Q: The target is the putative N-acetyltransferase YsnE.

Target sequence: MYILQDELTDGRIDQLITAHLEEMKEHSPPESIHALPLTDLKKQDVTVWSVRDGEELLGCGALKELSSEHGEIKSMRTAALHMRKGVARYMLNHLLQEAKRRGYTRVSLETGAMAFFEPARKLYESAGFHYCPPFGTYQEDPNSLFMTKEL

Starting minibinder: SEEEIAEALYNVVLDGVKENKTLEEIMDLYYDAAEELDYEFDEDEPDFFYDILLDIMKEFDDEPEIVENVASFLKEFSRYQ

Predicted complex (target, then binder):
């Protein structure tokens, strides 16, 4: 496995996020699905990386600059065919090293609060994240938990 | 078998969608079904759930209400990633 910064030019990340919606035959995808955050990933304050093995895309993750000292992890995805291979942990470690390289002193994220997301929250805890109040423009939400790590 | 577990979890999500349950209710039902099947989650399970939603939307692409509801769920669910 290796990680590359992704320029979002070959459609592979698009497919990972929207996964075969272009194959719908009878109806166009709803307008709300077209608002999935691919456009946000192309913004200047967001950097995207992919996890690859040869030409195979295994997953992705992104780092958004909130300030010169604070980053947000976003868009963590593992391709379903490559589950249980440590892709998420590999990407997380890369994003933390990149945050250190940029001189950030803090990295934060939003995750799900339901029991369903407990293994993902434990992944972040194992990497030194702890729970925090909402950051940036986020507000309290019963379905969300917020986590942060000092670098 | 892995195929039987995957089919059972797919059907739990599909039934919840057809019954007009909320995303939170469906995730709870999914979690409960996984426990009954002795199926253990890891950090990648949210991505598998997301793919189930995409598969439902494609399978039921002639039912606009299902498509719109599932698309709304996909948008909401992507926040947690």
């Amino acid at each position: 496995m290796y990680i590359l910064q992704d320029e979002l030019t070959d459609g592979r990340i698009d497919q990972l996020i929207t996964a075969h919606l272009e194959e719908m035959k009878e109806h166009s995808p709803p307008e709300s699905i077209h608002a999935l955050p691919l456009t946000d990933l192309k913004k200047q304050d967001v950097t995207v990386w992919s996890v690859r093995d040869g030409e195979e895309l295994l997953g992705c993750g992104a780092l958004k600059e909130l300030s010169s000292e604070h980053g947000e992890i976003k868009s963590m995805r593992t391709a379903a065919l490559h589950m249980r291979k440590g892709v998420a942990r590999y990407m997380l470690n890369h994003l933390l090293q990149e945050a250190k390289r940029r001189g950030y002193t803090r990295v934060s994220l939003e995750t799900g609060a339901m029991a369903f997301f407990e293994p993902a929250r434990k992944l972040y805890e194992s990497a030194g994240f702890h729970y925090c109040p909402p950051f940036g423009t986020y507000q309290e939400d019963p379905n969300s938990l917020f986590m942060t790590k000092e670098l | 078998s892995e195929e039987e577990i995957a089919e059972a979890l797919y059907n739990v999500v599909l039934d919840g969608v057809k019954e007009n349950k909320t995303l939170e209710e469906i995730m709870d039902l999914y979690y409960d079904a996984a426990e009954e099947l002795d199926y253990e989650f890891d950090e990648d399970e949210p991505d598998f759930f997301y793919d189930i939603l995409l598969d439902i939307m494609k399978e039921f692409d002639d039912e606009p209400e299902i498509v719109e509801n599932v698309a709304s769920f996909l948008k909401e669910f992507s926040r947690y990633q």

All structures and outcomes here are computed predictions, with nothing measured in a lab.

What does Y50E do in the binder's third helix?

A: The variant is expected to be a much weaker binder. Y50 lies against the target's I17 and R77 and hydrogen-bonds to the I17 backbone. With glutamate, no reliable placement emerges, suggesting that the ring helps anchor the binder.

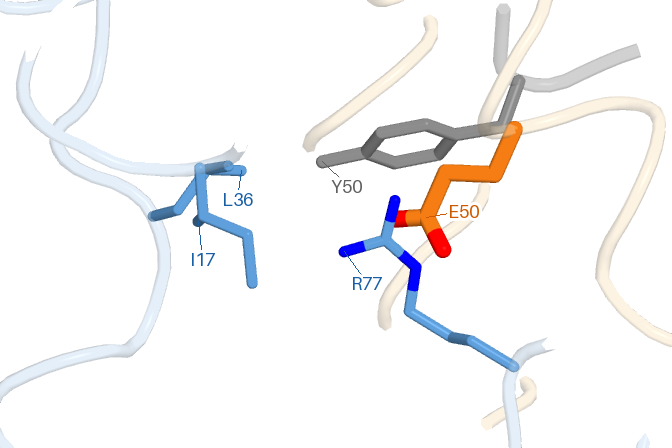
Y50E near target I17, L36 and R77, with the old side chain gray, the new one orange and target residues blue. Dashes in these pictures mark polar contacts in a single prediction; the discussion ignores those that don't recur across predictions.

Q: And E68L, in the fourth helix?

A: A weaker binder is predicted. Neither side chain touches the target steadily, so any effect is probably indirect. Elsewhere, binder R79 loses its salt bridge to target E110, and binder V67 leaves target M24.

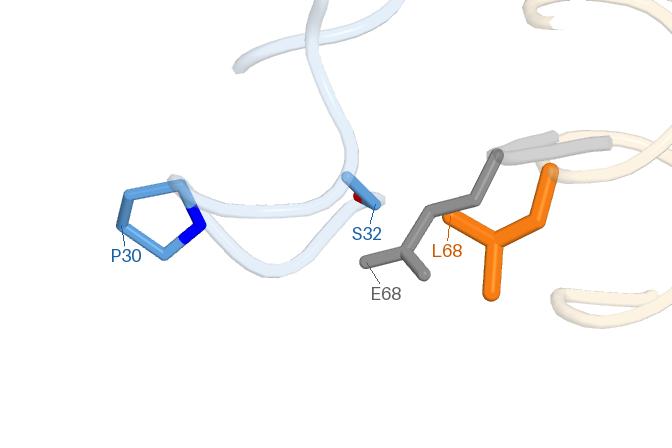
E68L with target P30 and S32.

Q: What about M57K, in the third helix?

A: This is also expected to bind more weakly. Methionine rests against the target's L21 and M24, whereas lysine pairs with target E23. The salt bridge apparently cannot replace that hydrophobic contact.

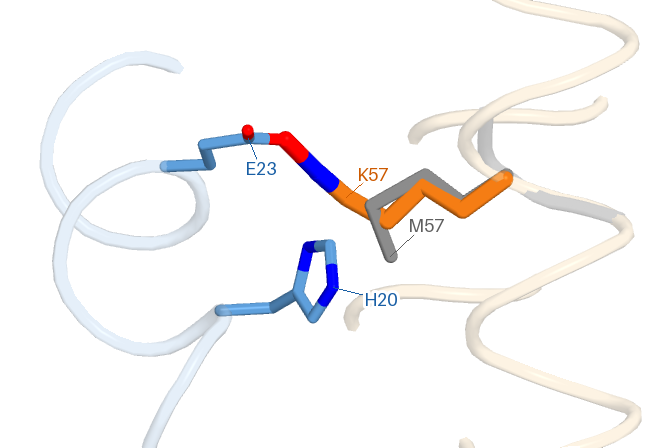
M57K with target H20 and E23, the old binder overlaid on the new pose.

Q: How does D51E fare?

A: The prediction is weaker binding. The charge is unchanged, but the longer side chain gives up the salt bridge to target R77 and meets target A80 instead.

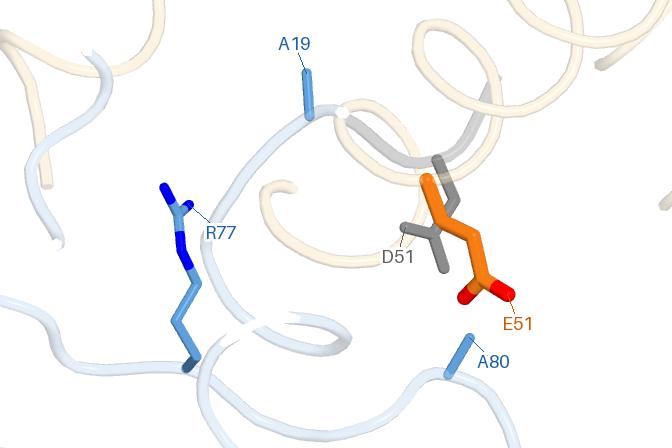
D51E with target A19, R77 and A80.

Q: What happens with E45K?

A: It should be a much weaker binder, by the prediction. E45 forms a salt bridge with target R84, and the variant finds no dependable binding position. Lysine probably turns an attraction into a repulsion.

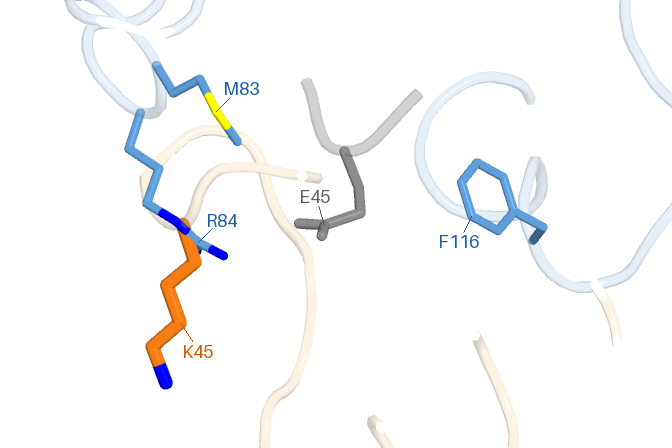
E45K with target M83, R84 and F116, the variant overlaid on the earlier design's pose.

Q: And D47N?

A: Much weaker binding is expected. D47 makes a salt bridge with target R77 and a hydrogen bond to the backbone of target T78. Asparagine is similar in size but neutral, and the variant cannot be placed with confidence, leaving the cause uncertain.

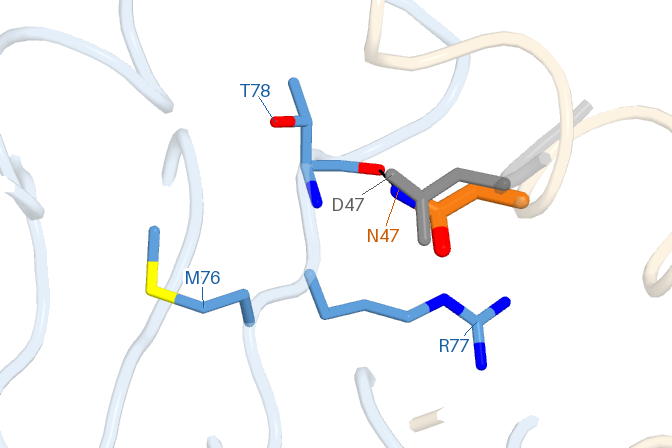
D47N with target M76, R77 and T78.

Q: What does Y80G do, at the end of the fourth helix?

A: It gives a weaker predicted binder. The tyrosine covers the target's T111, G112, M114, F117 and N143, while glycine only grazes target E110. The binder shifts and Y50 loses its hydrogen bond, so the ring probably helps hold the wider interface in position.

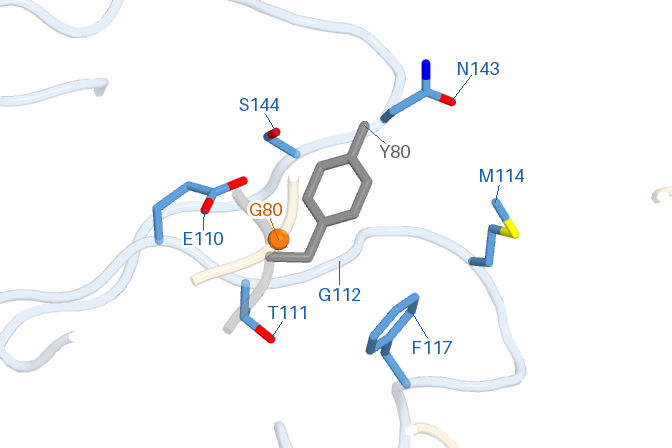
Y80G with target E110, T111, G112, M114, F117 and N143.

Q: What about E45R?

A: Like lysine, arginine is expected to make a much weaker binder. Again no trustworthy pose appears, consistent with a positive charge being unwelcome beside target R84.

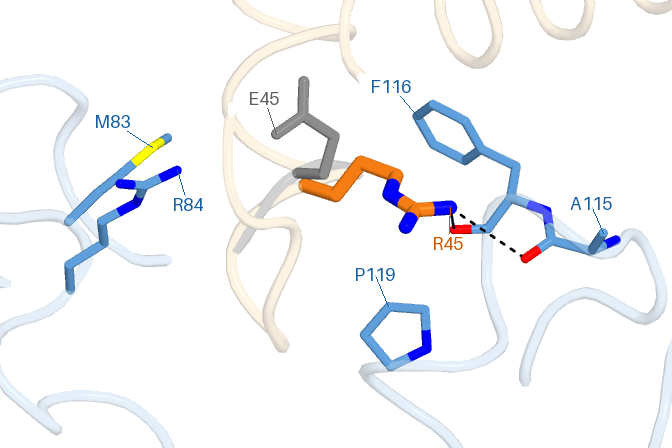
E45R with target M83, R84 and F116.

Q: And S78L, in the fourth helix?

A: The variant is expected to be a weaker binder. Serine just brushes target P37. Leucine reaches target L36, but the binder's R79 loses target E110 and its Y80 loses target T111. The extra bulk may displace these neighbors.

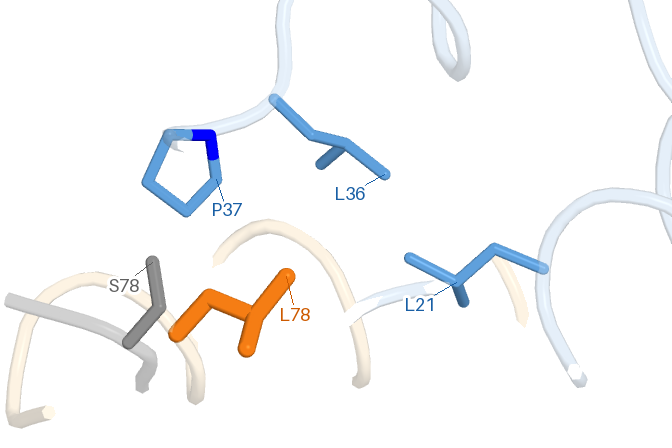
S78L with target L21, L36 and P37.

Q: How does Q81M, at the binder's C-terminus, turn out?

A: It is expected to be a stronger binder and becomes the working design. The backbone hydrogen bond to target S75 remains, and methionine adds contact with target R77, plausibly along the arginine's hydrocarbon stem. Binder M57 also gains contact with target I33.

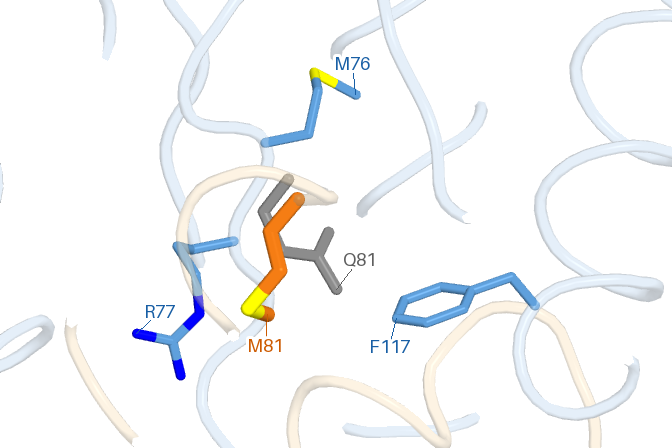
Q81M with target M76, R77 and F117.

Q: What does Y50E do in this background?

A: Again, a much weaker binder is predicted. This time glutamate forms a hydrogen bond with target H20 and a salt bridge with R77, but both interactions with I17 disappear. Binder M57 also loses target L21 and I33. Polar partners seem a poor substitute for the ring's fit.

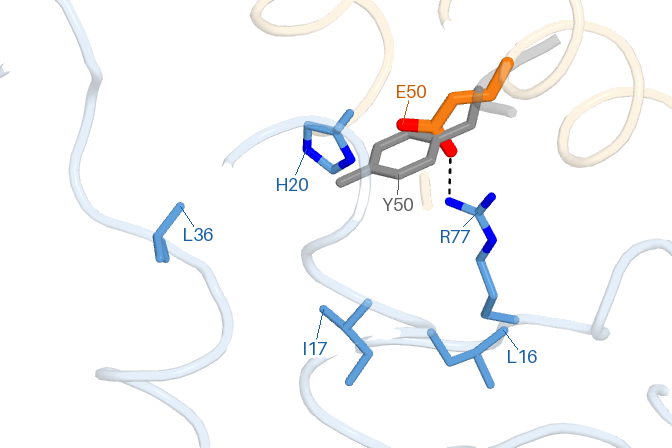
Y50E with target I17, H20 and R77.

Q: And D47S?

A: Stronger binding is expected, so the working design now carries D47S and Q81M. Serine keeps the hydrogen bond to the target's T78 backbone, although the R77 salt bridge goes, as does the one between binder E45 and target R84. Lost charge alone is therefore unlikely to explain D47N. A smaller side chain may fit better, but the contacts don't account for the gain.

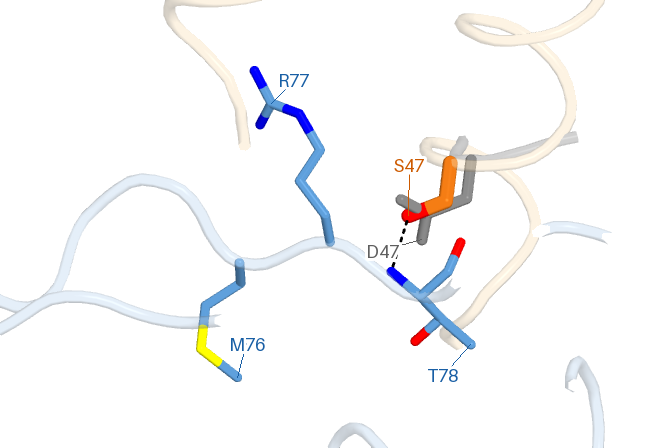
D47S with target M76, R77 and T78.

Q: What about E45S?

A: Predicted binding is about the same, and the mutation is not kept. E45 now contacts target F116 rather than R84, and serine does likewise. The acid looks dispensable in this background, which suggests that lysine and arginine suffered from what they added.

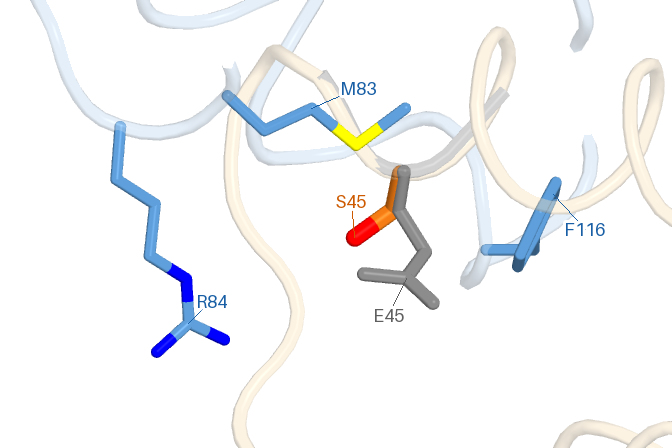
E45S with target M83, R84 and F116.

Q: How does A71K fare, in the fourth helix?

A: A weaker binder is expected. Alanine lightly touches target S32, and lysine skims the target's M24, S28, S32 and I33 without a salt bridge. Binder L54 also loses target L21. The long, charged side chain seems to find no useful partner.

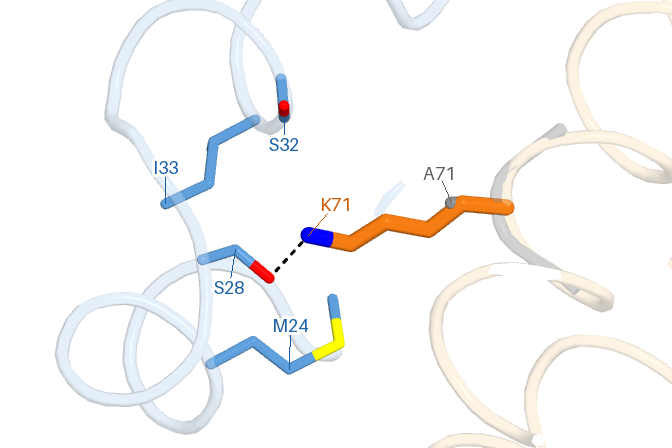
A71K with target M24, S28, S32 and I33.

Q: And D51Y?

A: This variant is expected to be a stronger binder, and Y51 joins the working design. By now D51 has only glancing contact with the target's L16 and A80. Tyrosine settles against L16, T78, A79, A80 and M83 and hydrogen-bonds to the T78 backbone. The ring probably fills a largely nonpolar patch that neither acid could cover.

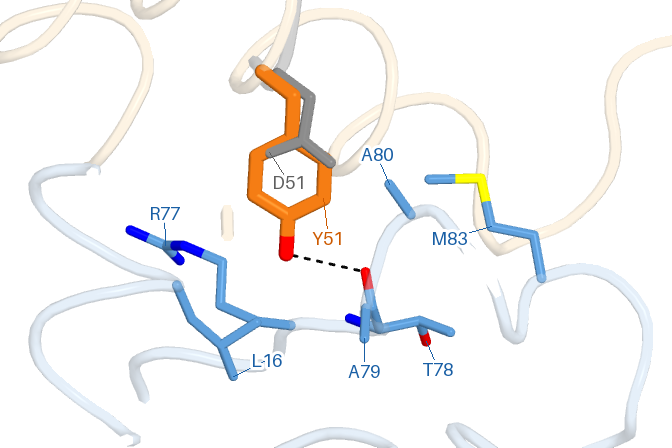
D51Y with target L16, T78, A79, A80 and M83.

Q: What does L54V do, one helical turn along?

A: It weakens predicted binding. Leucine spans the target's T18, A19 and L21, but the shorter valine misses T18. Binder Y51 also loses target L16, and binder D62 comes near the like-charged target E26. Reach seems to matter as well as hydrophobicity.

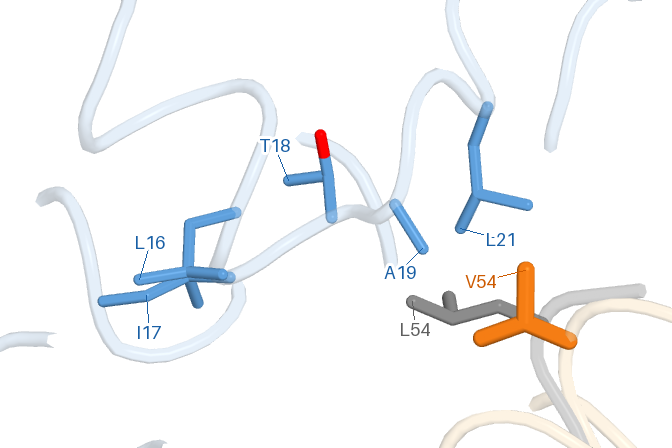
L54V with target L16, T18, A19 and L21.

Q: And S78D?

A: The expected result is a much weaker binder. Aspartate trades serine's contact with target P37 for a salt bridge to R77, while binder Y50 loses its contact with target I17. The new pairing may pull the interface out of register. As with leucine, a larger side chain seems to disturb other contacts.

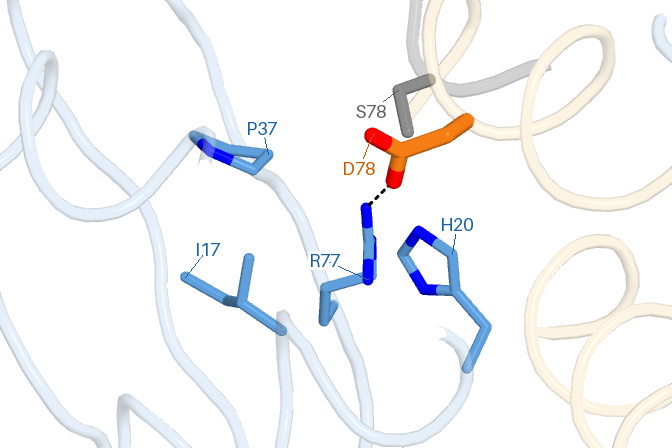
S78D with target I17, H20, P37 and R77.

Q: Which design is best overall?

A: The one combining D47S, D51Y and Q81M, which is expected to be a much stronger binder than the start and has a confidently predicted interface.

Final sequence: SEEEIAEALYNVVLDGVKENKTLEEIMDLYYDAAEELDYEFDEDEPSFFYYILLDIMKEFDDEPEIVENVASFLKEFSRYM

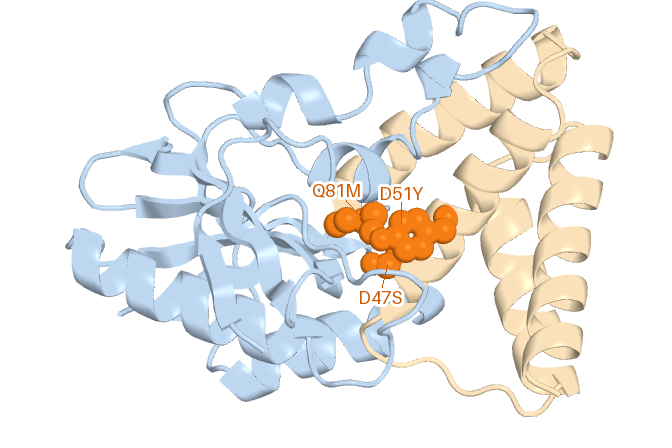
The final complex, with the target pale blue, the binder pale orange and side chains that differ from the start as orange spheres.

Q: What does this target want from a binder?

A: The predictions favor broad hydrophobic and aromatic contact, supported by hydrogen bonds to the target's backbone. In the third helix, that means Y50 against target I17, Y51 across the patch around target A80, and L54 and M57 against target L21. Near the C-terminus, Y80 covers target T111, G112 and F117, and M81 lies along target R77. Small residues are favored at binder positions 47, 71 and 78, with S47 bonding to the target's T78 backbone.

The binder's M27, Y30, Y31, F41, P46, F49 and F77 surround target F116, and its R79 pairs with target E110 and D141, though no variant tests these positions directly.

The predictions argue against positive charge at binder position 45, asparagine at 47, leucine at 68, and shrinking L54 or Y80. They also discourage trading a good fit for a salt bridge: those introduced at positions 50, 57 and 78 all come with weaker predicted binding.